# Side-chain swaps in a minibinder against CdiI

Target, CdiI from Gammaproteobacteria: MADFEYYIKVGMALRCNSEGLWYLSMGDQVFFLQEEESFWRVLVLLEKPYEEVREKLEGGFCYLNVVLAGLDSESDYWIGLALSWIEQGGVEVSDVLLARLEGVVEGRSASQKNRHKAFSVLRKTGG

Starting minibinder, 84 residues: MKERVKESLRIIIDAQEELGYEDNPYYNIIVRFANEFSRFVDESDDSEENLKEIERKLKKFYRMVRILMPGSPEVMRLVDALEQ

Predicted starting complex, target first:
């Protein structure tokens, strides 16, 4: 049962253990990706196209939590990148995603452009 | 006060070079958030609603810094000082 590895950069690797638990390895430190906020540590994945990341990480990784972390970031930059992954078909529509998108539309951190994108996703899915 | 929040954000931004984190992708995330948040403060009037929102964003920002830089005692000391 070999661990899966994906290098974000030298000394920073995203890995999956034999129990299916994903973690970030940084030198001697290990940070598990279990809670949504822990995925802030991998927001940089959003700077790559979804298909590029999906191809390298394959199945089992929680892409939804990367998107949710981006939408929760209070940053128009990361919100916009998270919306782009949604537009690329990167995550399944779920009640959690719809609620987070409503927060983007109603919140005060996103530009008008990104609020419109979030609203467009909500409208297409029955919101 | 908005002035104190902006000063705190500037201190964190300036610390990037002082602490040698120019090539650290997590500190780059922090600096981007700090710059965006500073603009939000500039664009907000002093209504009670805006001051409450600024306080909420500040608490979240400090939590983000702790999540992104957990292995840096220098950053932890800096955030501890700024939160108090």
């Amino acid at each position: 049962m070999a661990d899966f590895e994906y290098y974000i950069k030298v000394g920073m690797a995203l890995r999956c253990n034999s129990e299916g638990l994903w973690y970030l390895s940084m030198g001697d430190q290990v940070f598990f990706l279990q809670e949504e906020e822990s995925f802030w540590r991998v927001l940089v994945l959003l700077e790559k196209p979804y298909e590029e990341v999906r191809e390298k990480l394959e199945g089992g990784f929680c892409y939804l939590n990367v998107v949710l972390a981006g939408l929760d970031s209070e940053s128009d930059y990361w919100i916009g990148l998270a919306l782009s992954w949604i537009e690329q078909g990167g995550v399944e529509v779920s009640d959690v995603l719809l609620a987070r998108l409503e927060g983007v539309v109603e919140g005060r951190s996103a530009s008008q452009k990104n609020r419109h994108k979030a609203f467009s996703v909500l409208r297409k899915t029955g919101g | 006060m908005k002035e104190r929040v902006k000063e705190s954000l500037r201190i964190i931004i300036d610390a990037q070079e002082e602490l040698g984190y120019e090539d650290n992708p997590y500190y780059n995330i922090i600096v981007r958030f700090a710059n965006e948040f500073s603009r939000f403060v500039d664009e907000s009037d002093d209504s009670e609603e805006n001051l409450k929102e600024i306080e909420r964003k500040l608490k979240k920002f400090y939590r983000m810094v702790r999540i992104l830089m957990p292995g840096s005692p220098e950053v932890m000391r800096l955030v501890d000082a700024l939160e108090q």

The site on CdiI combined a largely hydrophobic surface (Met12, Met26, Trp40, Leu43, Trp78) with acidic patches at Glu35/Glu37 and Asp72/Glu74. The binder faced it mainly with helices 2 and 3. All structures and effects on binding were computed rather than measured, with a model's interface score deciding each comparison.

## Along helices 2 and 3

Round 1, Arg32→Trp, was predicted to impair binding. Either side chain at this helix 2 position lay against the target's Tyr77, so the larger ring found no additional partner. Nearby, binder Glu36 lost its hydrogen bond to target Ser75, which may account for the cost.

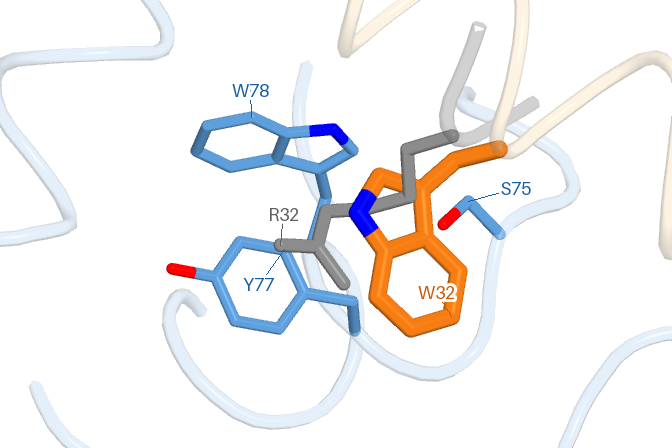
Arg32→Trp beside Ser75, Tyr77 and Trp78, with the old side chain gray, the new one orange and target residues blue. Throughout, dashed lines are the polar contacts of just the one model drawn; the description keeps to bonds found in a majority of the models.

In round 2, Arg56→Asn was inferior by the score. The arginine on helix 3 had formed a salt bridge with target Glu74, whereas the shorter, neutral asparagine made no lasting contact. Losing that charge pair was the likely cause.

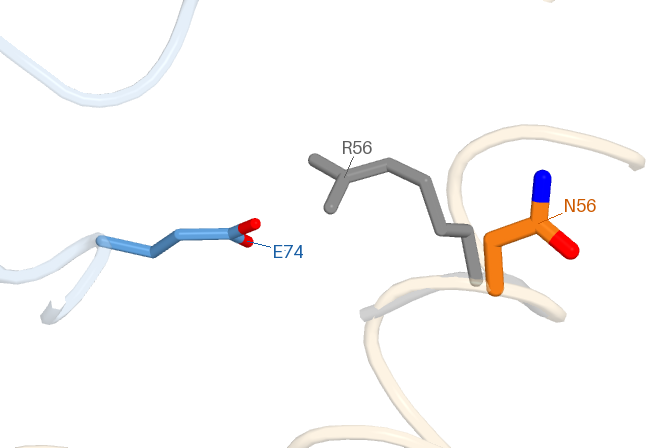
Arg56→Asn near target Glu74.

With Arg32→Ile in round 3, predicted binding was essentially unchanged. Isoleucine kept the contact with target Tyr77 and also touched Trp78, suggesting that this position did not need a charge. The starting sequence remained the working design.

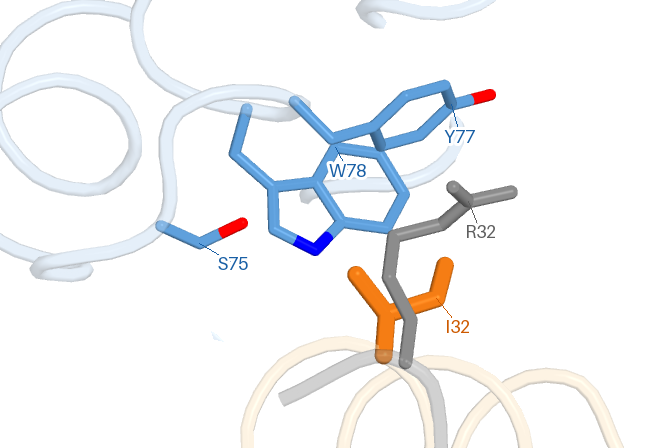
Arg32→Ile beside target Ser75, Tyr77 and Trp78.

Round 4, Lys60→Asn, was computed to be unfavorable. From helix 3, the lysine had rested on target Trp40, formed salt bridges with Asp72 and Glu74, and hydrogen-bonded to the Asp72 backbone. Asparagine offered only a hydrogen bond to Glu74, probably lacking both the reach and the charge for this acidic patch.

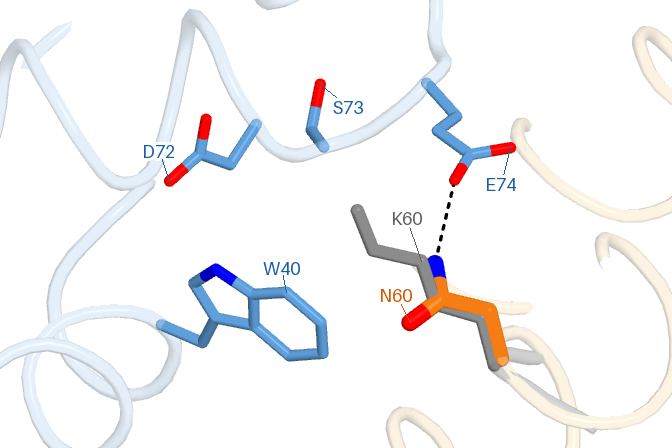
Lys60→Asn among target Trp40, Asp72, Ser73 and Glu74.

Predicted binding was reduced by Ile29→Trp in round 5. Isoleucine on helix 2 had nestled against target Leu43 and Trp78. Tryptophan retained both and added Trp40, Ser73 and Ser75, but binder Tyr26 traded its contacts with target Met12 and Met26 for Leu43 and Val44, and binder Asp23 lost a backbone hydrogen bond to target Lys9. The bulky ring seems to have disturbed its neighbors' fit.

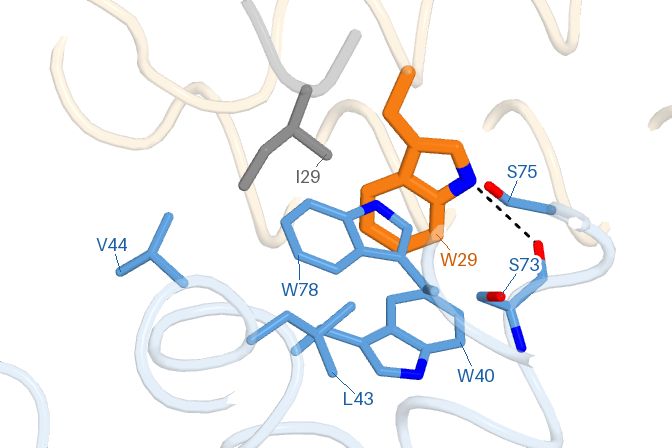
Ile29→Trp with target Trp40, Leu43, Ser73 and Trp78.

Round 6, Glu36→Lys, was predicted to impair binding severely. This helix 2 glutamate had hydrogen-bonded to target Ser75 and the backbone of Asp76. A carboxylate can accept hydrogen bonds from hydroxyls and backbone amides, while lysine cannot. That plausibly explains the drop, although the variant could not be placed reliably on the target, leaving its contacts unknown.

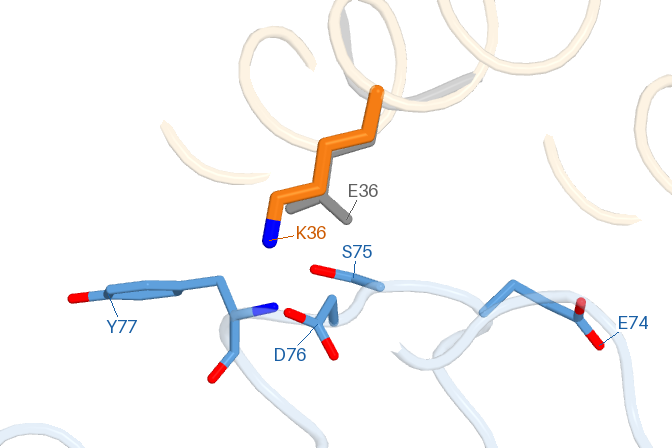
Glu36→Lys laid onto the earlier design's pose, near target Ser75, Asp76 and Tyr77.

Round 7, Met64→Arg, came out about level by the score. Like methionine, the arginine on helix 3 lay against target Trp40 and Ser73, and it added a hydrogen bond to the Ser73 backbone. Losses elsewhere, including the bond from binder Glu36 to target Asp76, may have offset this. The swap was not kept.

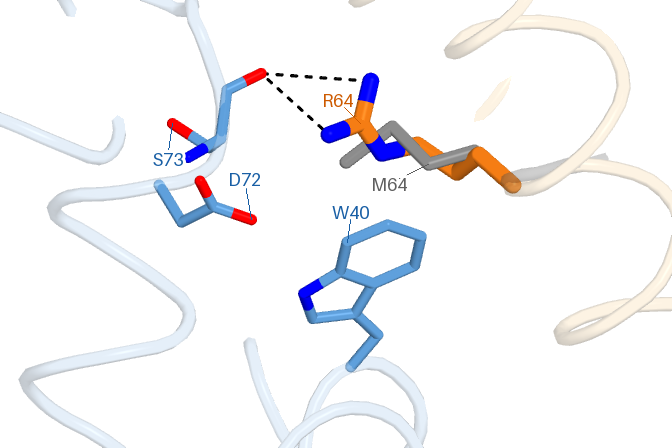
Met64→Arg beside target Trp40, Asp72 and Ser73.

## The end of helix 3

Ile67→Arg, in round 8, was predicted to improve binding. Isoleucine had presented a nonpolar side chain to target Glu37, Trp40 and Arg41. Arginine still leaned on Glu37 and Trp40 and kept the backbone hydrogen bond to Arg41, while adding salt bridges to Glu35 and Glu37. Its aliphatic stem and charged tip appear well matched to an aromatic ring bordered by acids. Arg67 entered the working design.

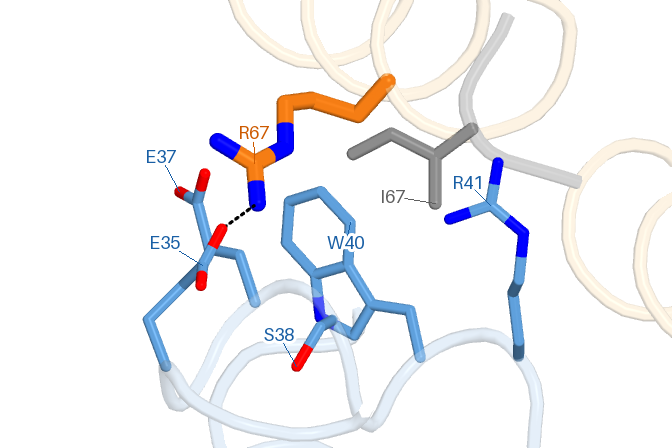
Ile67→Arg with target Glu35, Glu37, Trp40 and Arg41.

## Helix 2 and the loop before it

Round 9, Phe33→Asn, was superior by the score and was carried forward. In the working design, phenylalanine had sat against target Glu74; asparagine instead hydrogen-bonded to the backbone of Ser73. A small amide probably suited this polar target loop better than a hydrophobic ring did.

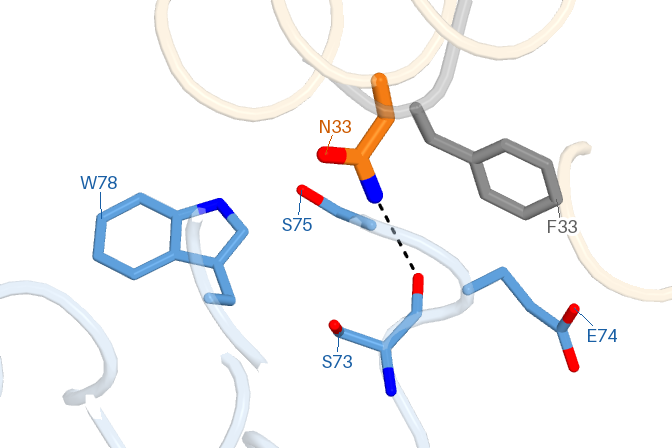
Phe33→Asn near target Ser73, Glu74, Ser75 and Trp78.

In round 10, Arg32→His reduced predicted binding. Histidine touched target Tyr77 just as arginine had, and binder Glu36 gained a contact with target Asp76. The contacts did not explain the decline.

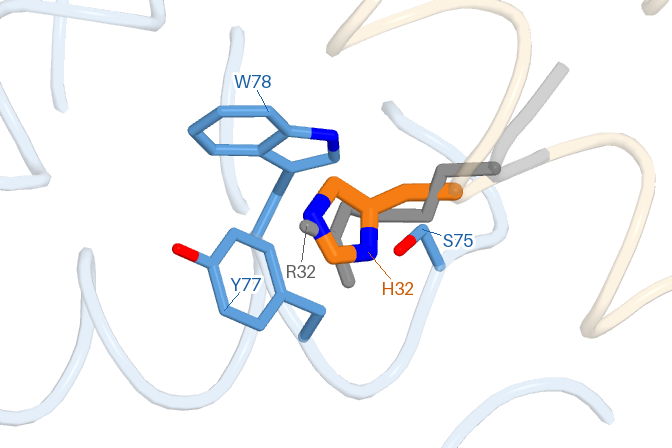
Arg32→His beside target Ser75, Tyr77 and Trp78.

Tyr26→Leu was computed to be favorable in round 11. Near the start of helix 2, tyrosine had touched target Met12, Leu24, Met26 and Arg41 and hydrogen-bonded to the Arg41 backbone. Leucine kept only the packing against Met26 and Arg41. A smaller nonpolar residue may have fitted more easily, though the contacts alone gave no reason for a gain. Leu26 joined Asn33 and Arg67 in the working design.

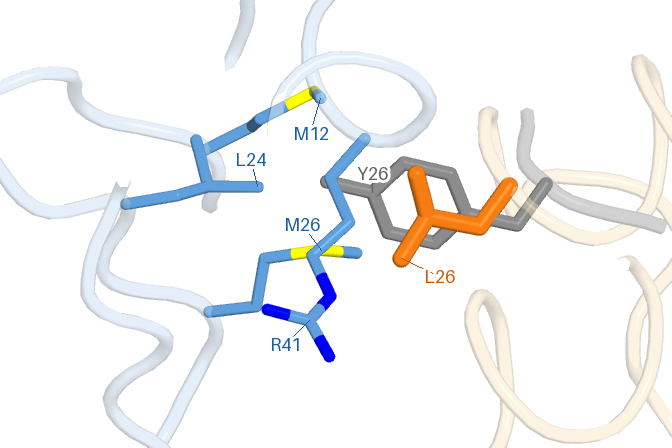
Tyr26→Leu among target Met12, Leu24, Met26 and Arg41.

Round 12, the reversal Asn33→Phe, was inferior by the score. By then the asparagine hydrogen-bonded to both the Ser73 backbone and Trp78 of the target. Phenylalanine exchanged those bonds for a contact with Glu74, and binder Glu36 lost its bond to the backbone of target Tyr77. This supported the reading of round 9, and Asn33 stayed.

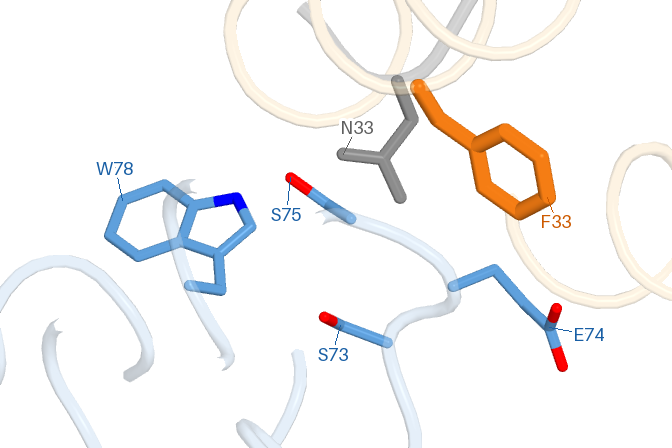
Asn33→Phe near target Ser73, Glu74, Ser75 and Trp78.

Asp23→Pro left predicted binding about the same in round 13. At this stage neither residue, in the loop before helix 2, engaged the target consistently, which fits the lack of effect. Asp23 was retained.

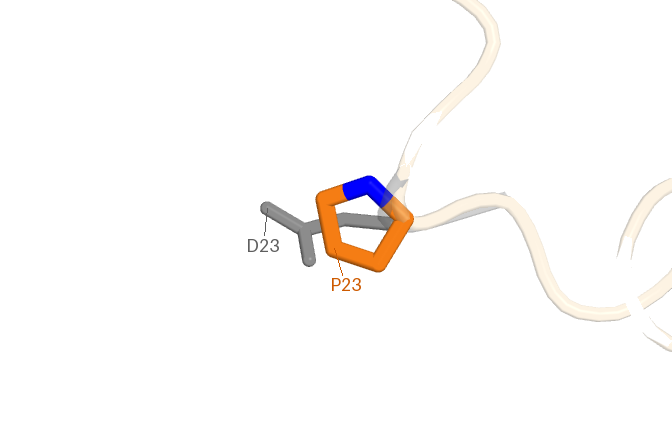
Asp23→Pro, with no target residue close enough to draw.

Round 14 repeated Glu36→Lys, and predicted binding was greatly reduced. The glutamate now held target Ser75 and the backbones of both Asp76 and Tyr77 through hydrogen bonds. With lysine, the model again found no dependable binding position, so the gains elsewhere apparently could not make up for this swap.

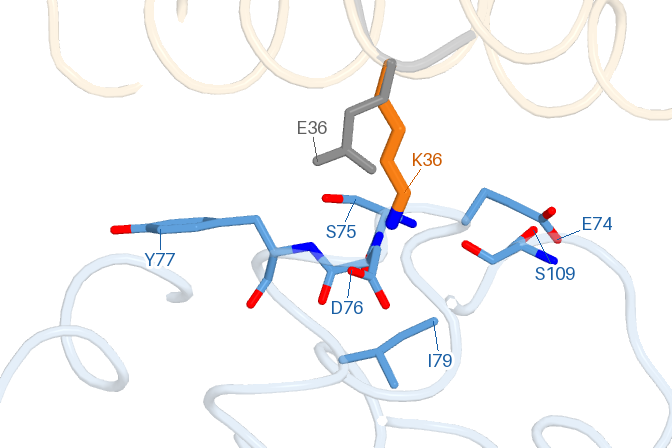
Glu36→Lys laid onto the earlier design's pose, with target Ser75, Asp76, Tyr77 and their neighbors.

## Opposite target Glu37 and Tyr77

In round 15, Arg63→His was computed to be roughly neutral. On helix 3, a salt bridge to target Glu37 gave way to a hydrogen bond with the same residue and packing against it and Trp40, while binder Asn33 lost its bond to target Trp78. The exchange seems to have been even, and Arg63 stayed.

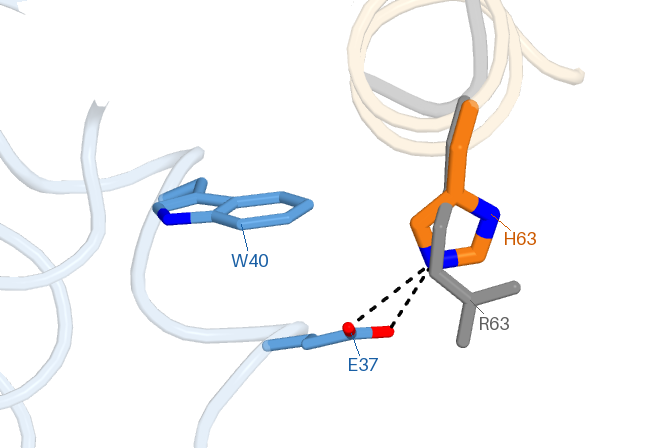
Arg63→His beside target Glu37 and Trp40.

Round 16 returned to Arg32→Ile, which made no appreciable difference to the score. Both side chains lay against target Tyr77 and Trp78, so isoleucine presumably did the same job. Binder Arg67 lost its salt bridge to target Glu35 without an evident penalty. The swap was not adopted.

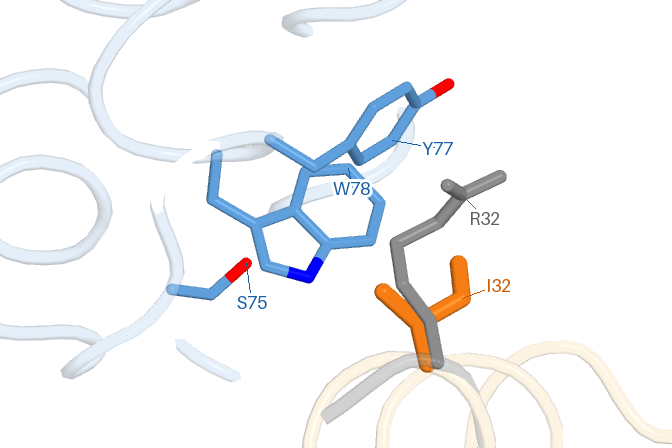
Arg32→Ile with target Ser75, Tyr77 and Trp78.

## The interface as a whole

The best design carried Tyr26→Leu + Phe33→Asn + Ile67→Arg. It was far superior to the start by the score, and its interface was predicted with confidence.

Its sequence: MKERVKESLRIIIDAQEELGYEDNPLYNIIVRNANEFSRFVDESDDSEENLKEIERKLKKFYRMVRRLMPGSPEVMRLVDALEQ

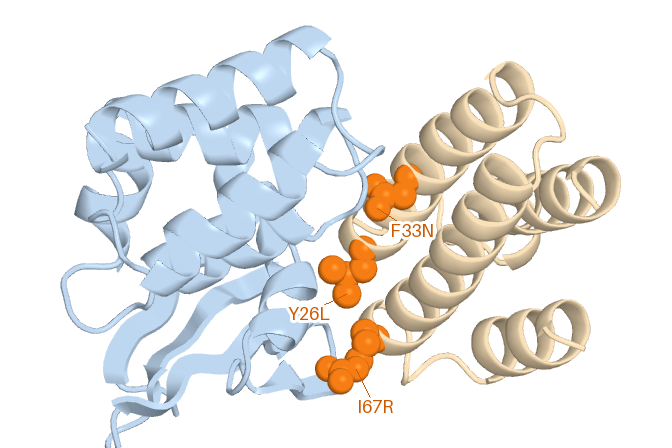
The final complex, with the target pale blue, the binder pale orange and side chains that differ from the start as orange spheres.

On helix 3 of the binder, the predictions favor long, positively charged side chains facing the target's acids: Arg56 and Lys60 at the Asp72/Glu74 patch, and Arg67 at Glu35/Glu37. Binder Lys57 also paired with target Glu74, but was never varied. Positions 63 and 64 were more forgiving, accepting histidine and arginine respectively.

On helix 2, they favor glutamate at 36 to hydrogen-bond with target Ser75 through Tyr77, a small polar residue such as asparagine at 33, and medium-sized aliphatic residues at 26 and 29. Arginine and isoleucine served about equally at 32. The choices predicted to impair binding were aromatic rings at 26, 29, 32 and 33, a short neutral residue at 56 or 60, and above all lysine in place of Glu36.